# Shaping a small helical binder for ribosomal protein uL30

Our target was uL30, a protein of the large ribosomal subunit, from a Nitrososphaeria archaeon.

Target sequence: MSEEPRCLLVVRLRGPSGTSEEIEYSLRLIRLKRSNWATLVRNEPSQLGLLRKVAPYVTWGEPDPKVLAAVLEKRAETWNGVPKEKAYEELGCRDALELATKVCSGEIDLKALWFRFKPYFRLHPPKGGLKRSIKRFYGDKGEAGYRGPAINDLVIRMV

The binder began as a 64-residue miniprotein: DAEQRREYRYMIRELKKLKRRLQAAYRRVKAAGGGGEARRRLDELDDDIWFAQYTINALEKALQ

The predicted pose of the binder on its target:
């Protein structure tokens, strides 16, 4: 049971319109400036507290390495346009799947990741749209808040 | 660990250089003026500057 993921995949659902300045600042601190942006945060109490504060605006859960690899390949952006293959190599990885696996396990620290990749992912709106209200929580006929592993089903429709 | 701290200092130096280049690009685009495409470029540069600084701050905190 020591195999809990070391990070969480977070997606912003609601845009800035009508959002208080305090909430926008909190969302920017976790690198989510616009709707459909995603990021990774460490799975630790301080980050979970921040997610709870902004919970009506985001959804999150435990990333599957295969889904995170797809995000890295299709949506992630390196600084200065450095080829992704070089960024993987500099992190000691052969490809996106190896990198994603090591990030999920915590073997590769998010700080090292963000040195090579911009610390946000600009995702496509979900294919087929959202199934439920963005004004209600997941599990209560909505999309917001913690959704556990189901985050991967959403994110794969957004790469 | 001394190797990790040396690598973080290297990363900070490189990110600060990147931030300066982004700030210079921002000033050039702003001075040139323009319509919606220039506005979008400025927004992208502003994001890149902010998040480069965010990453610098995280690395500096880790060195403390």
């Amino acid at each position: 049971m020591s195999e809990e993921p070391r990070c969480l995949l977070v997606v912003r659902l609601r845009g800035p319109s009508g959002t208080s300045e305090e909430i926008e600042y909190s969302l920017r601190l976790i690198r989510l400036k616009r709707s459909n942006w995603a990021t990774l945060v460490r799975n630790e109490p301080s980050q979970l507290g921040l997610l709870r504060k902004v919970a009506p605006y985001v959804t999150w859960g435990e990333p599957d390495p295969k889904v995170l690899a797809a995000v890295l390949e299709k949506r992630a952006e390196t600084w200065n346009g450095v080829p992704k293959e070089k960024a993987y190599e500099e992190l000691g990885c052969r490809d996106a799947l190896e990198l994603a696996t090591k990030v999920c396990s915590g073997e590769i620290d998010l700080k090292a990741l963000w040195f090579r990749f911009k610390p946000y992912f600009r995702l496509h709106p979900p294919k087929g749209g959202l199934k439920r209200s963005i004004k209600r929580f997941y599990g209560d006929k909505g999309e917001a808040g913690y959704r556990g592993p189901a985050i991967n089903d959403l994110v794969i429709r957004m790469v | 660990d001394a190797e990790q701290r040396r690598e973080y200092r290297y990363m900070i130096r490189e990110l600060k250089k990147l931030k300066r280049r982004l700030q210079a690009a921002y000033r050039r685009v702003k001075a040139a003026g323009g319509g919606g495409e220039a506005r979008r470029r400025l927004d992208e540069l502003d994001d890149d500057i902010w998040f480069a600084q965010y990453t610098i701050n995280a690395l500096e905190k880790a060195l403390q």

The site on the target mixed aromatic residues, including Trp37, Trp79, Trp114, Phe115 and Tyr120, with basic ones such as Arg28, Arg31, Lys33, Lys111 and Lys118. The binder met it with two helices, the first lying mainly against Phe115 and the second running across the rest.

All structures and outcomes here came from computational predictions judged at the interface, and nothing was measured. In each trial, a script mutated the best design so far, which I'll call the reference.

## 1. Glu14Arg + Ala62Met

The Glu14Arg + Ala62Met change was predicted to be about neutral for binding. Originally, the binder's Glu14, in the first helix, lay against the target's Phe115, and Ala62, late in the second, against Lys111. The variant could not be placed with confidence, so the tie was doubtful and no contacts could explain it. The starting design remained the reference.

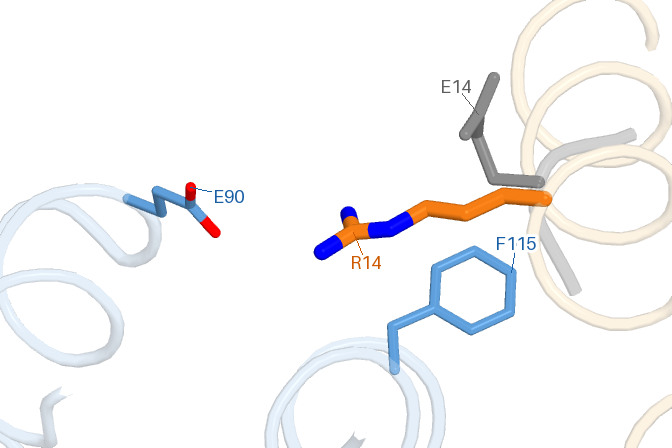
Glu14Arg is shown with the target's Glu90 and Phe115; in these close-ups, old side chains are gray, new ones orange and target residues blue. Dashes in these pictures mark polar contacts in a single prediction; the text goes by what most predictions agree on, which may be fewer bonds.

## 2. Thr55Ile

Under Thr55Ile, the predicted affinity moved sharply upward. The threonine, in the binder's second helix, had rested on the target's Trp114, and isoleucine reached Trp79 and Pro119 as well. Elsewhere, binder Tyr8 met Lys111, while the Glu44 salt bridge to Arg122 and the Asp48 hydrogen bond to Tyr120 dropped out.

Isoleucine is branched like threonine, but larger and without the hydroxyl, so it probably filled this nonpolar hollow better. This became the reference.

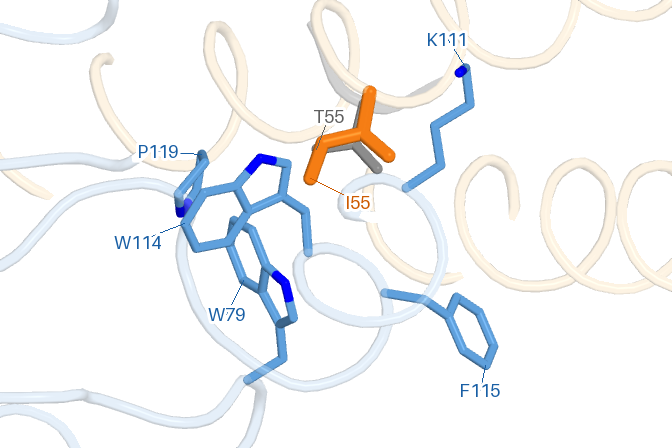
Thr55Ile is shown with the target's Trp79, Lys111, Trp114, Phe115 and Pro119.

## 3. Leu18Ala + Ala62Tyr

Next came Leu18Ala + Ala62Tyr, and this binder was expected to bind about as strongly as the reference. Its Leu18, in the first helix, had touched the target's Trp79, and Ala62 had touched Lys111. Neither replacement kept a steady contact, and the binder sat differently, so the tie said little about either position in the original arrangement. Neither mutation was kept.

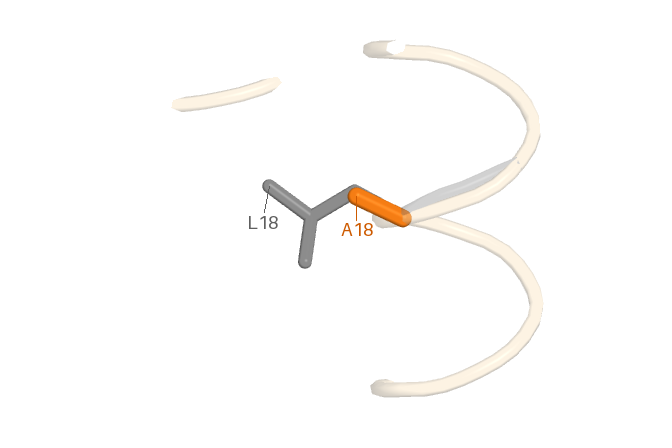
Leu18Ala is shown with the old binder laid onto the new pose and no target residue near enough to draw.

## 4. Tyr54Leu

Bearing Tyr54Leu, the binder was predicted to bind the target more strongly. The tyrosine, in the second helix, had leaned on the target's Arg31 and hydrogen-bonded to both that residue and the backbone of Leu29. Leucine gave up those bonds and nestled against Leu29 and Arg31.

Remember that arginine has a hydrocarbon stem beneath its charged tip. A close nonpolar fit here may have been worth more than hydrogen bonds that water could also supply. Leu54 joined Ile55 in the reference.

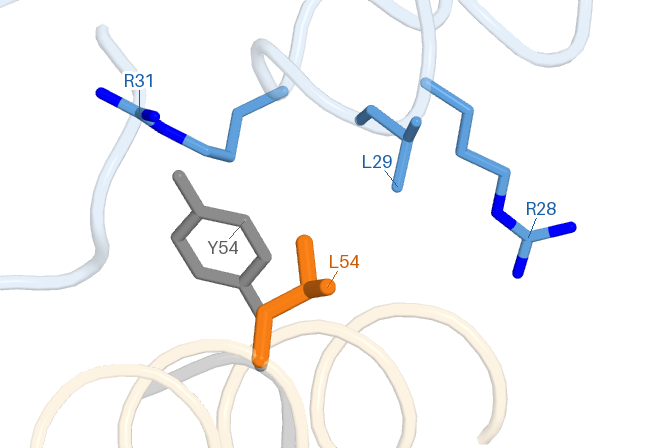
Tyr54Leu is shown with the target's Arg28, Leu29 and Arg31.

## 5. Asp48Gln + Phe51Leu

Asp48Gln + Phe51Leu, compared with the reference, produced looser predicted binding. In the binder's second helix, Asp48 had touched the target's Trp79 and formed a salt bridge with Lys118, while Phe51 sat among Arg31, Trp37, Pro119 and Tyr120.

Now the pose shifted, leaving Gln48 without a steady partner and Leu51 against Trp79. A charge and an aromatic ring had gone together, and this trial alone could not say which mattered. The reference stood.

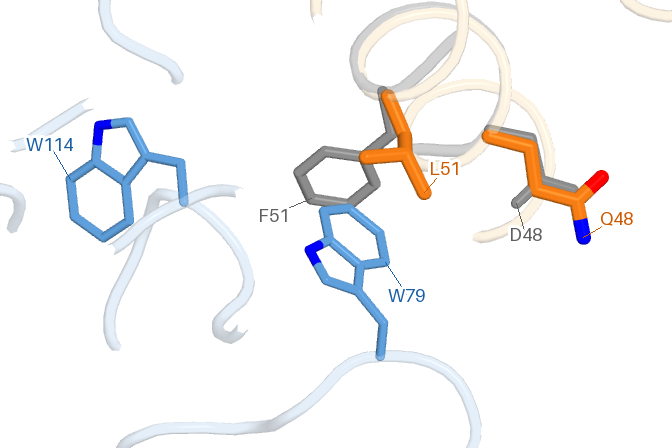
Asp48Gln + Phe51Leu is shown with the target's Trp79 and Trp114, the old binder laid onto the new pose.

## 6. Glu14Gln + Phe51His

With Glu14Gln + Phe51His introduced, the computed affinity fell steeply. The binder again sat differently: its residue 14 no longer held the target's Phe115, and His51 lay against Trp79, away from the pocket phenylalanine had occupied. The more polar histidine ring may have suited that pocket poorly, though the glutamine could have contributed too. Both were discarded.

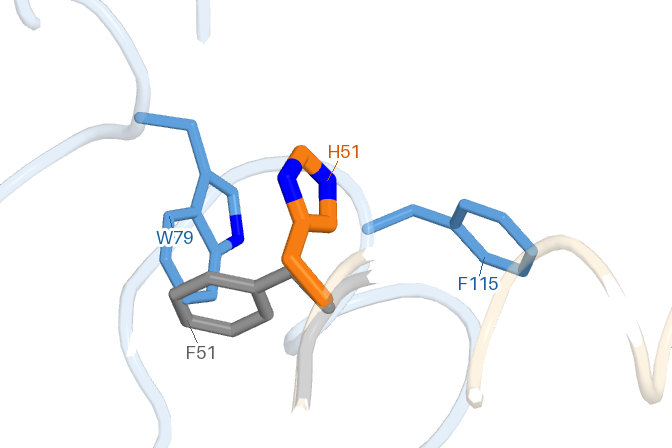
Phe51His is shown with the target's Trp79 and Phe115, the old binder laid onto the new pose.

## 7. Glu14Leu

The Glu14Leu change hurt predicted binding. You might think leucine a natural partner for the target's Phe115, and it did touch that ring, as glutamate had. But the binder's Tyr10, a helical turn away, lost its own contact with Phe115. Perhaps the branched side chain disturbed how the first helix settled around the ring. Glu14 stayed.

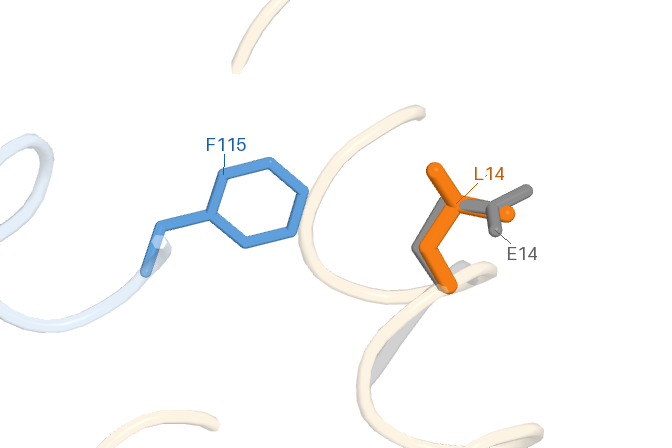
Glu14Leu is shown with the target's Phe115.

## 8. Phe51Leu

Under Phe51Leu alone, the modelled affinity hardly moved. Leucine kept the target's Arg31, Pro119 and Tyr120 but missed Trp37. Around it, binder Met11 gained Lys111 and Trp50 gained Arg31 and Lys33, while Asp47 stopped packing against Lys33 and Leu54 left Leu29.

So the pocket apparently accepted a smaller hydrophobic residue. That pointed to Asp48Gln, alone or in combination, as the trouble in trial 5. The reference kept Phe51.

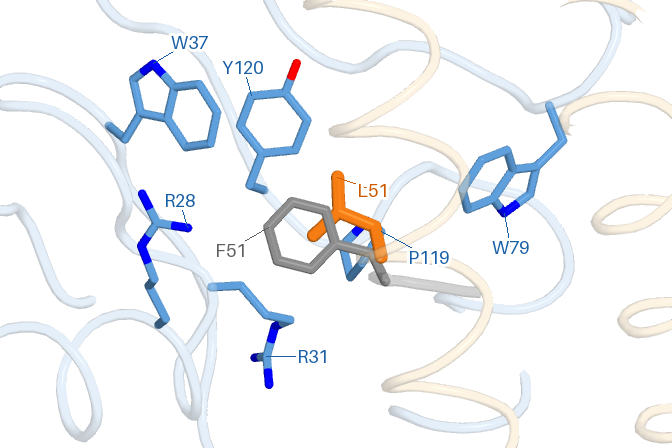
Phe51Leu is shown with the target's Arg28, Arg31, Trp37, Trp79, Pro119 and Tyr120.

## 9. Ala62Ser

The Ala62Ser binder was predicted to bind about as strongly as the reference. Alanine had rested against the target's Lys111, and serine only grazed it. This position near the binder's end seemed to contribute little, and the mutation was not carried forward.

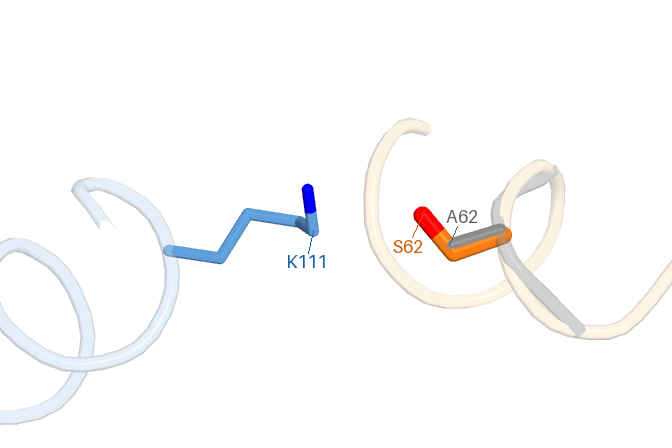
Ala62Ser is shown with the target's Lys111.

## 10. Leu18Gln + Leu59Phe

Bearing Leu18Gln + Leu59Phe, the binder was expected to bind far less strongly. Its Gln18 kept the target's Trp79 and added Asn80, while Phe59, in the second helix, kept Lys111 and added Phe115. Binder Ala52 also met Trp79.

However, the binder lost the hydrogen bond from Tyr8 to Asp109, along with the packing of Tyr10 on Phe115 and of Asp48 on Trp79. A polar amide beside tryptophan or a crowding phenyl ring might each have been responsible. Both mutations were dropped.

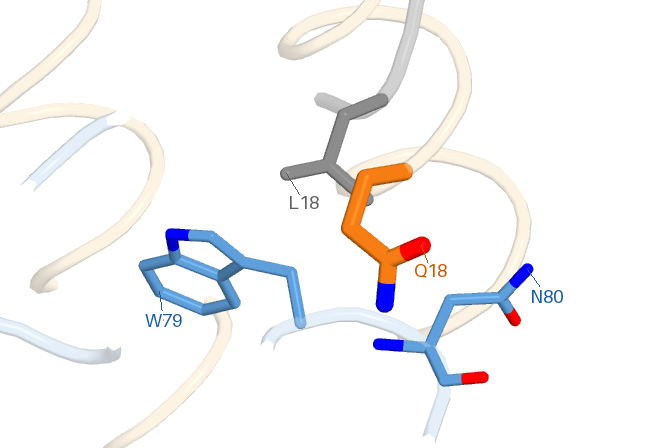
Leu18Gln is shown with the target's Trp79 and Asn80.

## 11. Glu14Tyr + Leu15Glu

Glu14Tyr + Leu15Glu produced much looser predicted binding than the reference. Both of the original binder residues had lain against the target's Phe115. No reliable pose emerged for the variant, so I can only suggest that a charge in place of Leu15, or added bulk at 14, suited that aromatic surface badly. The reference was unchanged.

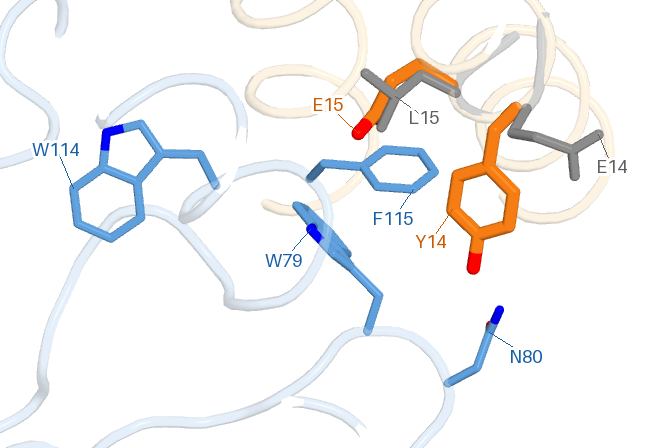
Glu14Tyr + Leu15Glu is shown with the target's Trp79, Asn80, Trp114 and Phe115, the variant laid onto the earlier design's pose.

## 12. Trp50Phe + Ala52Val

With Trp50Phe + Ala52Val introduced into the second helix, the predicted affinity rose. Binder Trp50 had lain on the target's Arg28 and Leu29, whereas phenylalanine lay on Tyr25 and Arg28. Ala52 had only brushed Trp79, and valine packed against it. Binder Ala58 also reached Lys111, though Tyr8 lost its hydrogen bond to Asp109.

A better-seated ring and a filled gap were both plausible reasons, and neither mutation was tested alone. The pair entered the reference together.

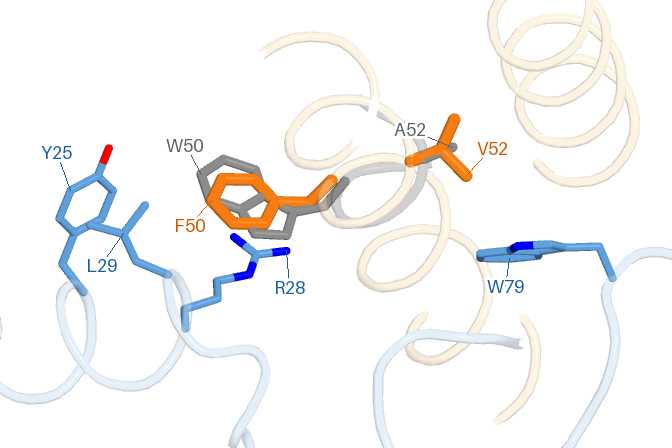
Trp50Phe + Ala52Val is shown with the target's Tyr25, Arg28, Leu29 and Trp79.

## 13. Asp48Asn + Phe51Gly

The Asp48Asn + Phe51Gly change badly hurt predicted binding. Binder Asn48 still touched the target's Trp79 and hydrogen-bonded to Tyr120, but it lost Lys118, salt bridge included. Gly51 had no steady contact where phenylalanine had met Arg31, Trp37, Pro119 and Tyr120.

Glycine leaves a cavity and tends to destabilize helices, so it was a likely culprit, but the missing charge could also have counted. Neither was kept.

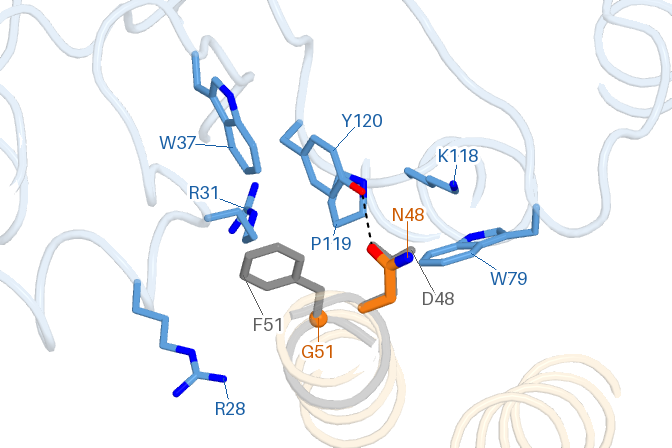
Asp48Asn + Phe51Gly is shown with the target's Arg28, Arg31, Trp37, Trp79, Lys118, Pro119 and Tyr120.

## 14. Asp46Glu

Under Asp46Glu, the computed affinity stayed essentially where it was. The aspartate, in the binder's second helix, had formed a salt bridge with the target's Arg28, which the longer glutamate scarcely touched. That bridge seemed dispensable, perhaps because binder Asp47 could also pair with Arg28. The reference retained Asp46.

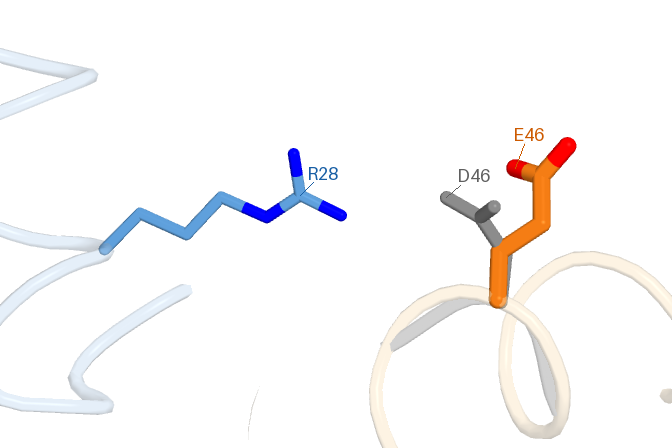
Asp46Glu is shown with the target's Arg28.

## 15. Arg21Lys + Asp43Glu

The Arg21Lys + Asp43Glu binder was predicted to bind about as strongly as the reference. In its first helix, Lys21 preserved arginine's hydrogen bond to the target's Asn80. In the second, residue 43 switched its salt bridge from Lys33 to Arg34. Both mutations conserved charge and found a partner, which probably explained the tie. They were not adopted.

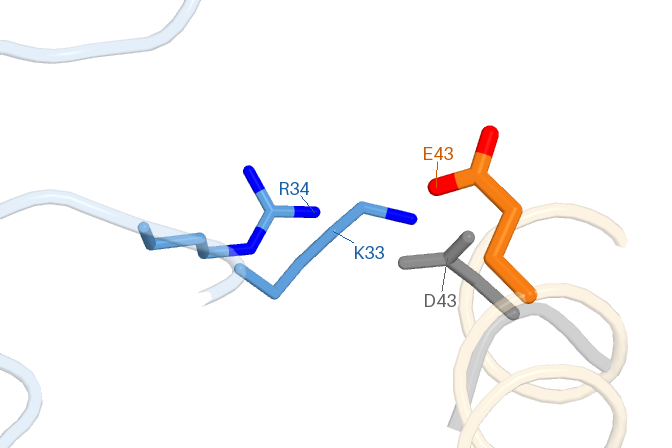
Asp43Glu is shown with the target's Lys33 and Arg34.

## 16. Val52Trp

Bearing Val52Trp, the binder was predicted to bind far less strongly. Valine had touched the target's Trp79, and tryptophan extended to Trp114 and Phe115 as well, but binder Leu54 came away from Arg31. The large ring may have wedged the second helix out of its seat, so touching more of the target did not mean fitting it better. Val52 stayed.

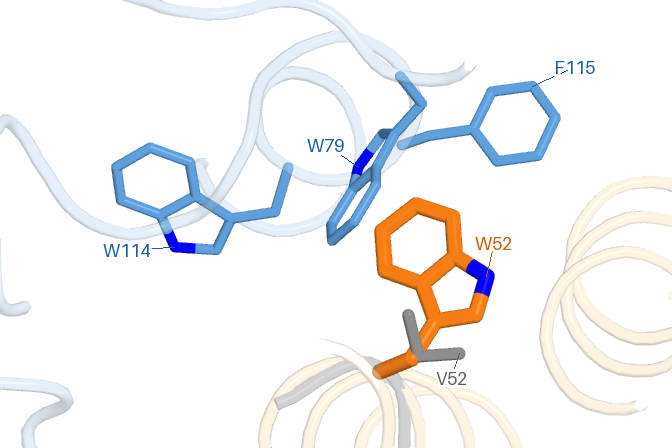
Val52Trp is shown with the target's Trp79, Trp114 and Phe115.

## 17. Ile55Val

Ile55Val, set against the reference, produced looser predicted binding. The shorter side chain kept the target's Trp114 but lost Pro119. Elsewhere, binder Met11 gained Ala112 and Arg21 lost its hydrogen bond to Asn80. Valine is roughly threonine's size, and both fell short of Pro119, suggesting that isoleucine's reach mattered beyond simply being nonpolar. Ile55 was retained.

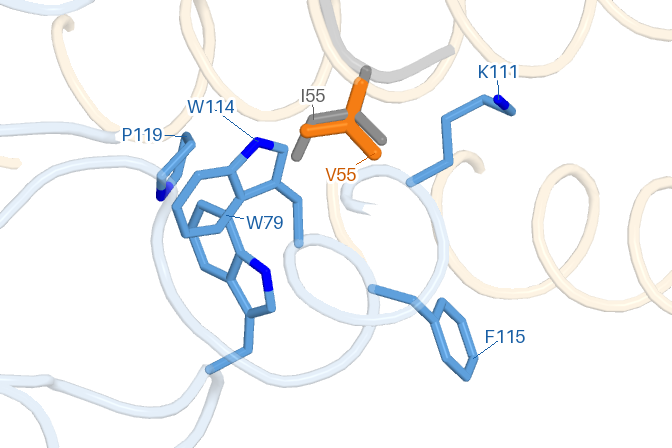
Ile55Val is shown with the target's Trp79, Lys111, Trp114, Phe115 and Pro119.

## What this target asked of a binder

The best design came from trial 12 and carried Trp50Phe + Ala52Val + Tyr54Leu + Thr55Ile. It was predicted to bind far better than the start, with a confidently modelled interface.

Final sequence: DAEQRREYRYMIRELKKLKRRLQAAYRRVKAAGGGGEARRRLDELDDDIFFVQLIINALEKALQ

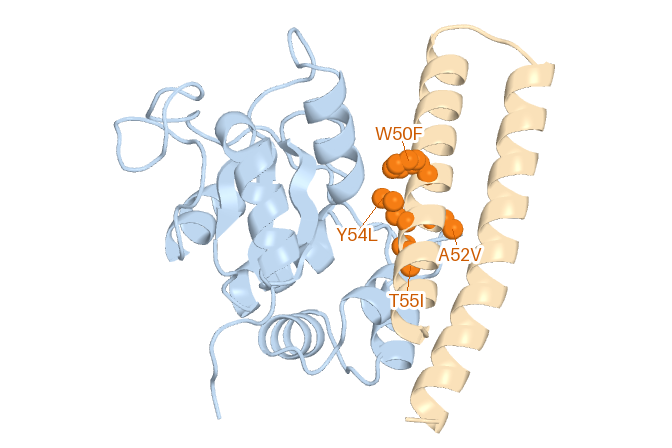
The final complex is shown with the target in pale blue, the binder in pale orange and side chains that differ from the start as orange spheres.

The predictions favored a well-fitted hydrophobic core on the binder's second helix. That meant isoleucine at 55, long enough to span the target's Trp114 and Pro119, leucine at 54 against Leu29 and Arg31, and phenylalanine or leucine at 51 beside Pro119 and Tyr120. Phe50 and Val52 were favored as a pair, facing Tyr25 and Arg28 on one side and Trp79 on the other.

Around that core, they favored keeping the binder's Asp48 opposite Lys118, although it was only ever changed alongside residue 51, and leaving Tyr10, Glu14 and Leu15 in place around Phe115. Conservative mutations at binder positions 21, 43, 46 and 62 mattered little.

They argued against tryptophan at 52, a shorter side chain at 55 and leucine at 14. Less certainly, since these came in pairs, they disfavored histidine or glycine at 51, glutamate at 15, and glutamine at 18 with phenylalanine at 59. Overall, they favored nonpolar side chains sized to the space available, bordered by acidic residues facing the target's lysines and arginines.